How does a small helical protein hold on to a surface that is partly charged, partly greasy and largely made of loop? This site on an acylphosphatase from Paraburkholderia sets arginines and a glutamate beside the hydrophobic side chains near its C-terminus. A binder has to cover the nonpolar parts while compensating any polar groups it takes away from water.

The target sequence is: MDADDEDEALETRLVQVRGQVQGIGYREACVRQARAVGVTGWVRNRMDGSVEVMLQGSPEQLANMCAWLNDGMSAALVDELEVTEVPPPFARFDYFERLPTL

The starting design, a 90-residue minibinder, is: MSMKERVRRWLRLLYEFMEKILEVPDEEIEKGFNAAVDELRHLEEVVRGMPEELRVVEELLELMAGARTPEERREAIRRAMELIKRYLAQ

Here is the predicted structure of the unmutated complex.
Amino acid sequence: MDADDEDEALETRLVQVRGQVQGIGYREACVRQARAVGVTGWVRNRMDGSVEVMLQGSPEQLANMCAWLNDGMSAALVDELEVTEVPPPFARFDYFERLPTL
Amino acid sequence: MSMKERVRRWLRLLYEFMEKILEVPDEEIEKGFNAAVDELRHLEEVVRGMPEELRVVEELLELMAGARTPEERREAIRRAMELIKRYLAQ
């Protein structure tokens, strides 16, 4: 298997980030980091104060991204990071973007 | 998805958020209102090169401007939702 064959190694995870994570530039930092790592998906604020992140990529890319979500931004005080695997079939994302609060 | 389609999806999601804002009590409306304005300011940057979309976003921001009381903020949100709905119907 070629390591560049994303269809066979592609995973999707939904991540809920709780703590002091809104109003500090976390979403914009998340977009920059996801693009640097090569992860696609989206990030948005939730009305309950959490940040919700959809991540799609290789297991290694997603591990890197989740580590960053947990402690990669010193201004963020992350209390909890809940990761849920999204089973196939899942939507495909071609880029990483910020979505509106919901 | 084209950038135009992405903006339309963004506006549909913003409409949904605005519906939720109208459900909160007066003590919470300012926070929701300010979050909606923040989302519109972000979208304004995204659509800077898209004249039709920029015009709609600028009109939405104008509707939100100057609302101070809970009642004014709710009315601004309702008017913004009507504009979004009309735009999306095209």

All structures and binding effects here come from computation, and none has been checked by experiment. Each variant is made from the best binder so far, called the working design, and mutations are always in the binder.

## Glu39Thr

Can threonine stand in for Glu39? This helix 2 residue forms salt bridges with the target's Arg27 and Arg98, rests against Pro100 and Thr101, and hydrogen bonds to the backbone and side chain of Thr101.

The variant is predicted to bind far worse, and its position on the target is uncertain. Short and uncharged, threonine probably cannot sustain that polar network.

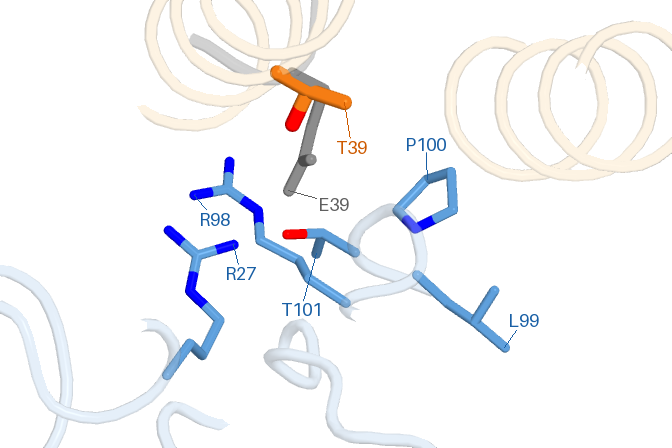
Glu39Thr overlaid on the earlier pose, with the old side chain gray, the new one orange, and target residues including Arg27, Arg98 and Thr101 blue. The close-ups each come from a single predicted structure, whose polar contacts are dashed; the text goes by what most predictions agree on, which may be fewer bonds.

## Trp10Met + Glu16Ala

On helix 1, Trp10 hydrogen bonds to the target's Arg98 backbone and lies against Leu99 and Pro100, while Glu16 touches target Leu102. What happens when they become methionine and alanine?

The pair is inferior by the score and yields no reliable binding geometry. Losing the broad aromatic ring may be responsible, but the effects of the two mutations cannot be separated.

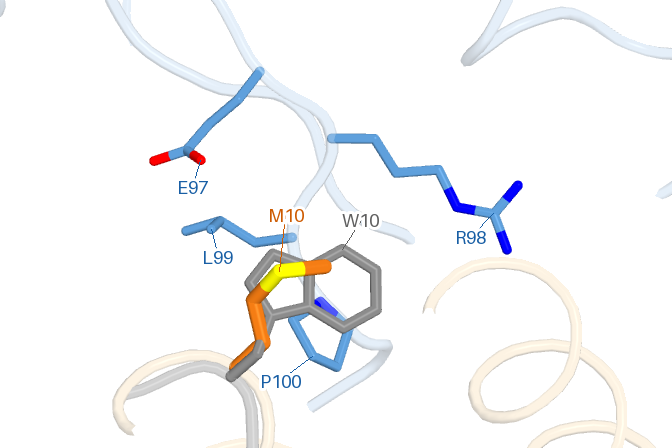
Trp10Met placed on the earlier pose, beside target Arg98, Leu99 and Pro100.

## Asp38Trp

Asp38, on helix 2, pairs with the target's Arg27 and Arg98. How does tryptophan fare in its place?

It is predicted to destabilize the complex greatly, leaving no dependable model of the contacts. Tryptophan can stack against arginine, but here that seems a poor exchange for a compact negative charge.

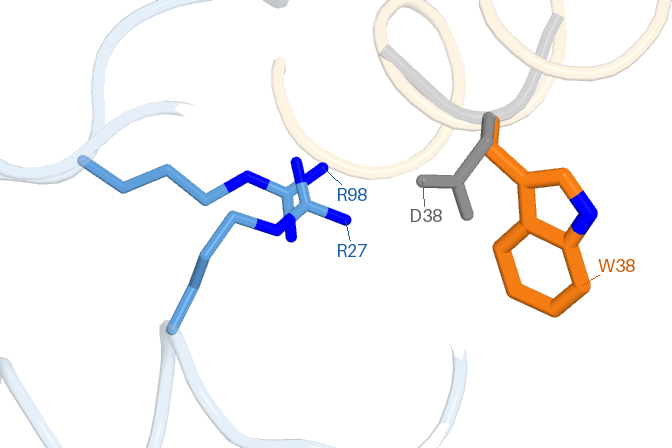
Asp38Trp superimposed on the earlier pose, with target Arg27 and Arg98.

## Leu13Gln

What if Leu13, which nestles against the target's Leu99 and Pro100 from helix 1, becomes glutamine?

Predicted binding is much worse, and the binder cannot be placed with confidence. Glutamine is roughly the size of leucine, so the likely trouble is polarity: its amide would give up water for a patch with little to offer in hydrogen bonds.

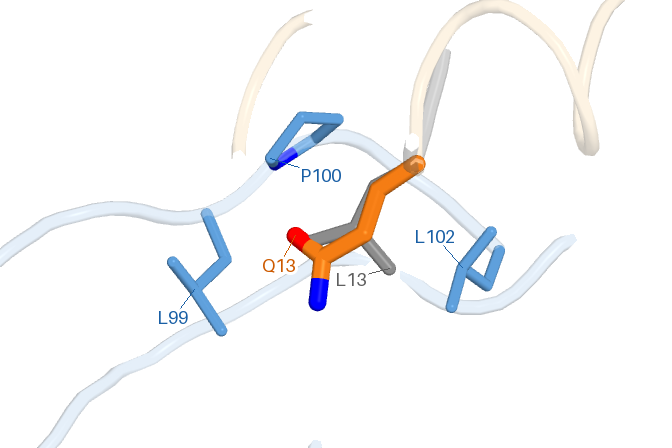
Leu13Gln near target Leu99, Pro100 and Leu102.

## Met1Tyr + Arg6Glu

Met1, at the binder's tip, only brushes the target's Tyr95. Arg6, on helix 1, leans on that tyrosine, hydrogen bonds to it and forms a salt bridge with target Glu97. What do tyrosine at position 1 and glutamate at position 6 do?

Together they are far inferior by the score, with no clear docking arrangement. Repulsion between the new glutamate and target Glu97 is a plausible cause, although the binder's new tyrosine may contribute.

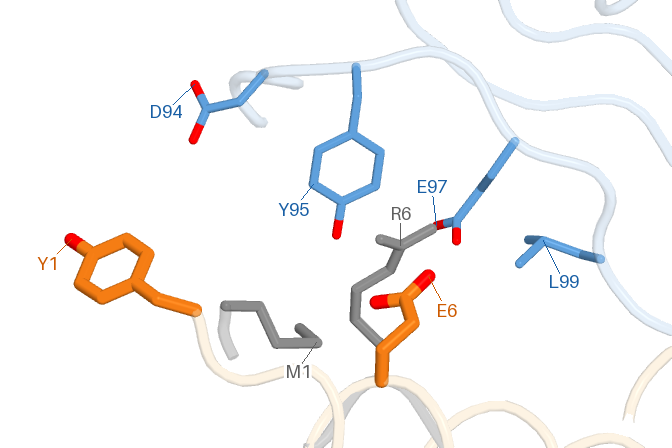
Met1Tyr + Arg6Glu laid over the earlier pose, near target Asp94, Tyr95 and Glu97.

## Arg6Ile

Would isoleucine suit the place where Arg6 meets the target's Tyr95 and Glu97?

This variant is predicted to bind worse, and its contacts remain unresolved. Isoleucine could offer nonpolar surface to the tyrosine, but it cannot form a salt bridge, which suggests that arginine's charged end matters.

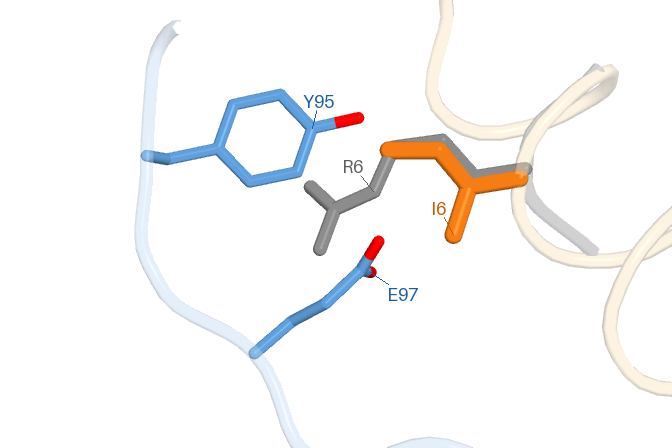
Arg6Ile on the earlier pose, with target Tyr95 and Glu97.

## Glu16Arg

Glu16 sits on helix 1 against the target's last residue, Leu102. What follows from reversing its charge with arginine?

The variant is predicted to bind better and becomes the working design. Arg16 only grazes Leu102, so direct contacts do not explain the gain. A longer-range attraction to the target, which is acidic overall, is one possibility.

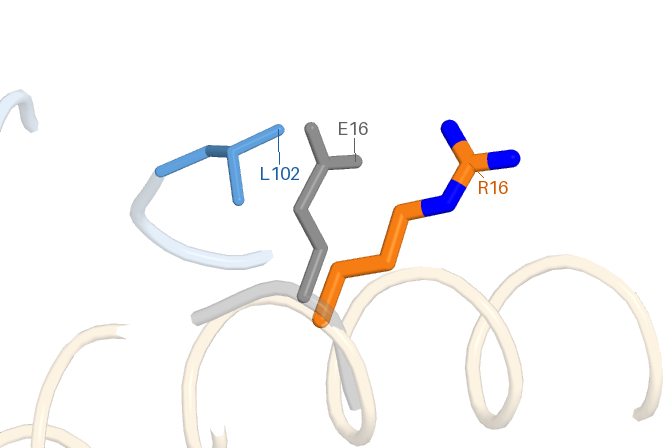
Glu16Arg beside target Leu102.

## Arg9His

Can histidine take over from Arg9, a helix 1 residue that forms a salt bridge with the target's Glu97?

The swap is predicted to destabilize the complex severely, and no trustworthy pose emerges. Histidine is shorter and mostly uncharged at neutral pH, so it probably lacks both the reach and the charge for this pairing.

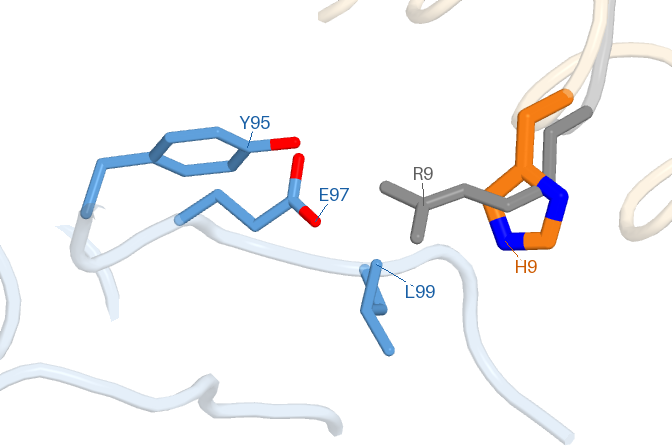
Arg9His with target Tyr95, Glu97 and Leu99.

## Phe17Val

From helix 1, Phe17 touches the target's Met47, Thr101 and Leu102. Is valine, a smaller hydrophobic residue, a match for this spot?

By the score it is far inferior, and the bound arrangement is uncertain. Valine is probably too short to span the target's Met47 loop and tail, and its branching near the backbone is also less favorable in a helix.

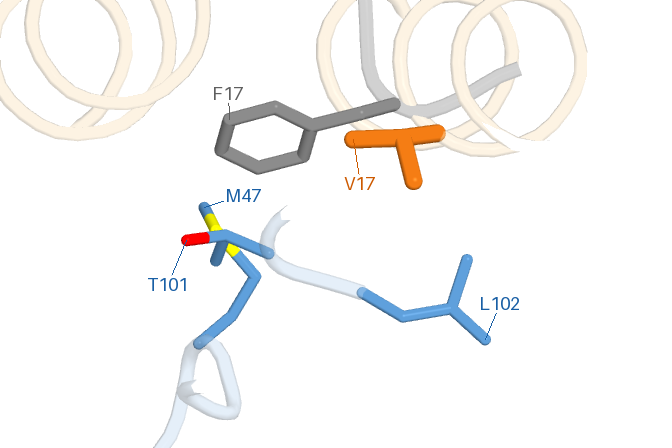
Phe17Val among target Met47, Thr101 and Leu102.

## Arg9Gln + Arg16Ala

Arg9 pairs with the target's Glu97, while Arg16 lightly touches its Leu102. What comes of making them glutamine and alanine?

The variant is expected to bind much worse and has no well-defined pose. A lost salt bridge at position 9 would fit the histidine result, but this variant also removes the favorable Arg16, so either mutation could carry part of the cost.

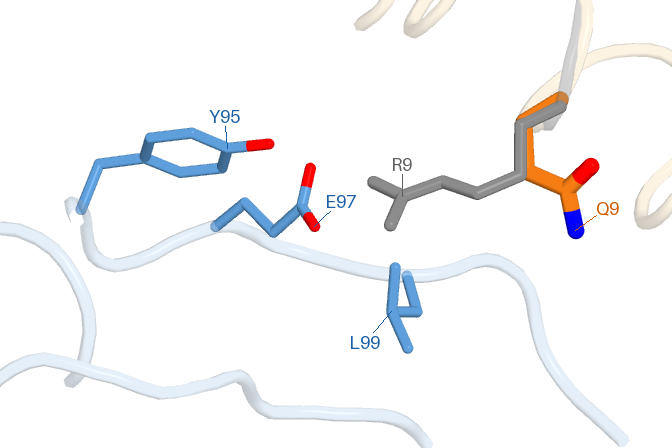
Arg9Gln near target Tyr95, Glu97 and Leu99.

## Val24Met + Glu39His

Val24, in a binder loop, skims the target's Met47, and Glu39 engages its Arg27, Arg98, Pro100 and Thr101. How do methionine at 24 and histidine at 39 compare?

They are predicted to destabilize the complex sharply, and the new contacts cannot be read reliably. As with threonine, the missing carboxylate at position 39 is the natural suspect, though Val24Met is never tested alone.

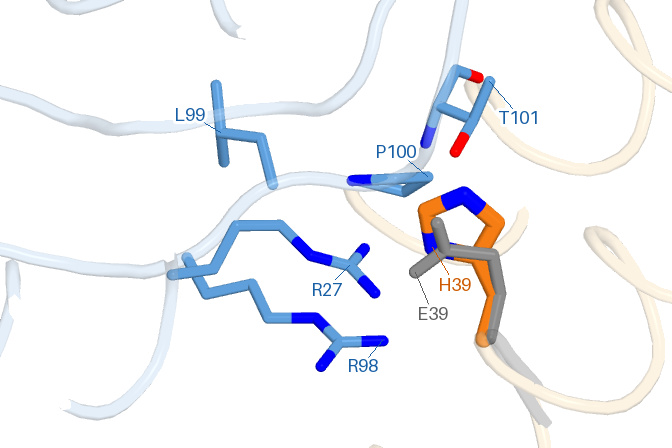
Glu39His overlaid on the earlier pose, with target Arg27, Arg98, Pro100 and Thr101.

## Trp10Phe + Val56His

In the working design, Trp10 hydrogen bonds to the target's Arg98 backbone and touches Pro100. Val56, on helix 3, has no consistent contact with the target. What if they become phenylalanine and histidine?

This variant is superior by the score, and both mutations are carried forward. Phe10 gives up the hydrogen bond and lies against target Leu99 and Pro100, while His56 makes no lasting contact. The smaller ring may fit this nonpolar patch more comfortably, but an indirect effect of His56 cannot be excluded.

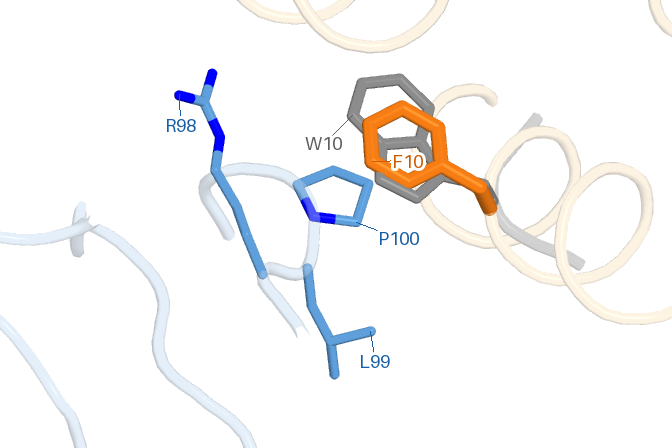
Trp10Phe beside target Arg98, Leu99 and Pro100.

## Gly32Tyr

Gly32, on helix 2, has no regular partner on the target. What does a tyrosine do there?

It is predicted to make binding far worse, with no settled placement of the binder. There is no lost contact to explain this. Perhaps the large ring crowds the binder's own helices or the target near Met47.

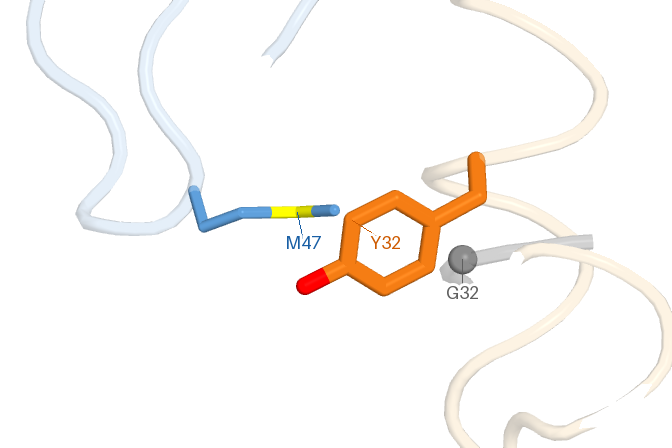
Gly32Tyr with target Met47.

## Arg6Met

Arg6 now rests on the target's Tyr95 and pairs with Glu97, but it also lies near the like charge of target Arg35. How does a long, neutral methionine perform instead?

It is markedly inferior by the score and gives no convincing pose. Any relief from repulsion appears to be outweighed by losing the salt bridge.

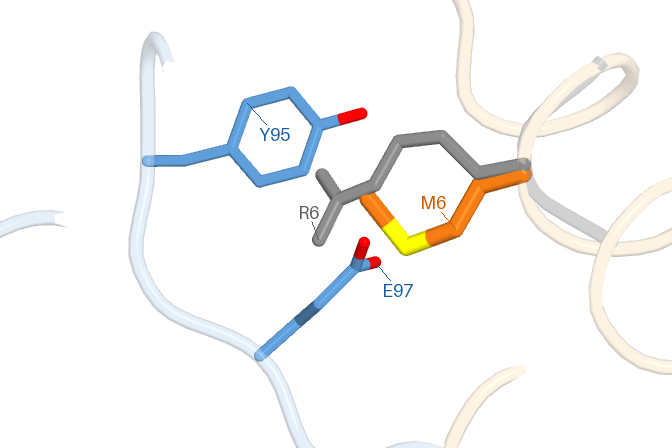
Arg6Met set onto the earlier pose, near target Tyr95 and Glu97.

## Arg6Trp

And what about tryptophan in place of Arg6, bringing an aromatic ring toward the target's Tyr95 and Glu97?

The complex is predicted to be strongly destabilized, and its geometry is again in doubt. Branched, flexible and aromatic replacements have all fallen short here, which points to a need for positive charge.

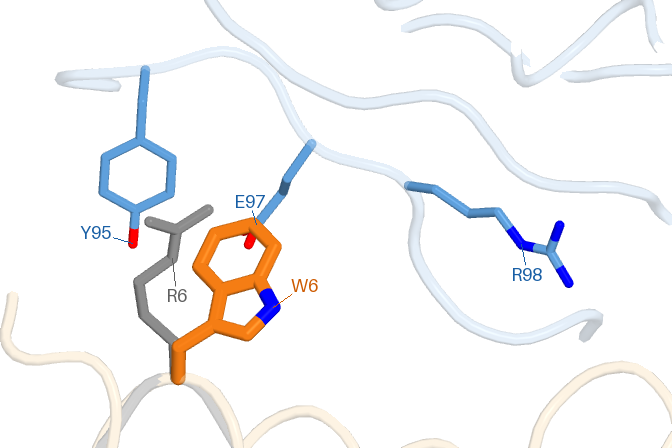
Arg6Trp superimposed on the earlier pose, with target Tyr95, Glu97 and Arg98.

## Glu39Asp

Glu39 still bridges to the target's Arg27 and Arg98, touches Pro100 and hydrogen bonds to Thr101. What changes with aspartate, which has the same charge on a side chain one carbon shorter?

The variant is predicted to bind far better and becomes the working design. Asp39 loses the salt bridge to Arg27 but keeps the other interactions. Elsewhere, the binder's Leu14, Lys31 and Ala35 gain contacts with target Pro100, Met47 and Thr101, respectively, while binder Lys20 leaves Met47. The shorter acid may let the target settle closer to the helices, improving the fit well beyond the mutated position.

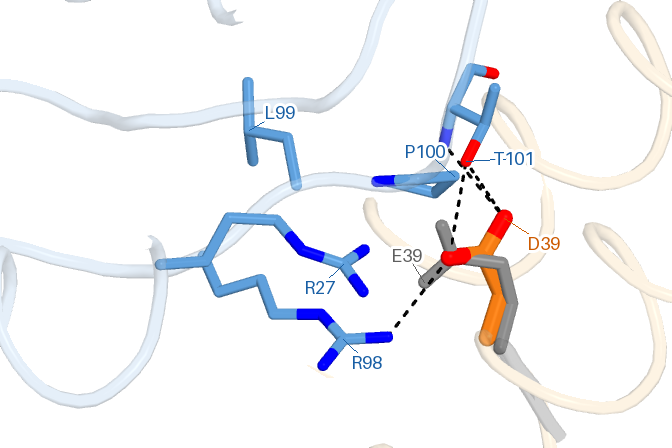
Glu39Asp among target Arg27, Arg98, Pro100 and Thr101.

## Phe17His

Can histidine, a smaller and more polar ring, fill the place of Phe17 against the target's Met47, Thr101 and Leu102?

It is predicted to bind worse, so phenylalanine stays. His17 still touches Thr101 and Leu102 and adds a hydrogen bond to the Thr101 backbone. However, it no longer reaches Met47, and binder Asp39 loses its hydrogen bond to the Thr101 side chain. The new bond apparently does not repay those losses.

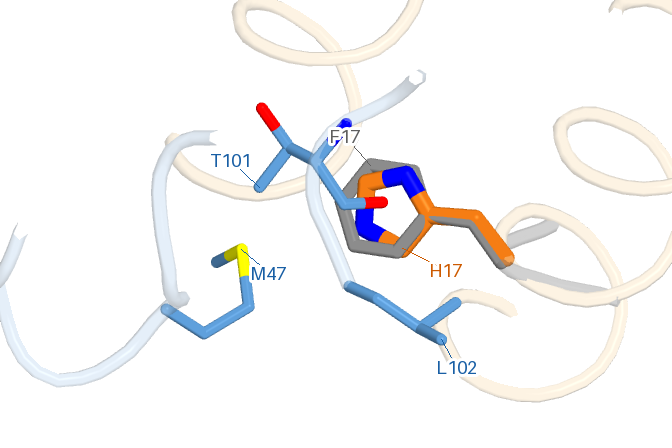
Phe17His with target Met47, Thr101 and Leu102.

## What this target wants

The best design carries Trp10Phe + Glu16Arg + Glu39Asp + Val56His. It is predicted to bind far better than the starting design, and its interface is modeled with confidence.

Its sequence is: MSMKERVRRFLRLLYRFMEKILEVPDEEIEKGFNAAVDDLRHLEEVVRGMPEELRHVEELLELMAGARTPEERREAIRRAMELIKRYLAQ

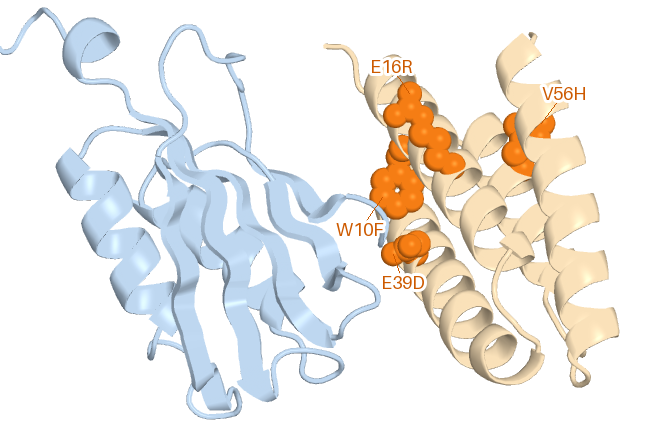
The final complex, with the target pale blue, the binder pale orange and the side chains that differ from the start shown as orange spheres.

The predictions favor a hydrophobic center flanked by complementary charges. On binder helix 1, Phe10 and Leu13 cover the target's Leu99 and Pro100, while Phe17 spans its Met47, Thr101 and Leu102. Aromatic rings at 10 and 17 and a nonpolar side chain at 13 appear to suit this center.

On one flank, the models prefer arginines at binder positions 6 and 9, facing target Glu97. On the other, they prefer acids: Asp38 for the target's Arg27 and Arg98, and Asp39 for its Arg98 and Thr101. Length matters along with charge, since aspartate is strongly favored over glutamate at 39. Arginine is also favored over glutamate at 16, for reasons the contacts leave open.

The changes to avoid, by these predictions, are neutralizing the flanking charges, making the central side chains at 13 or 17 polar, shrinking Phe17 and putting a bulky residue at Gly32.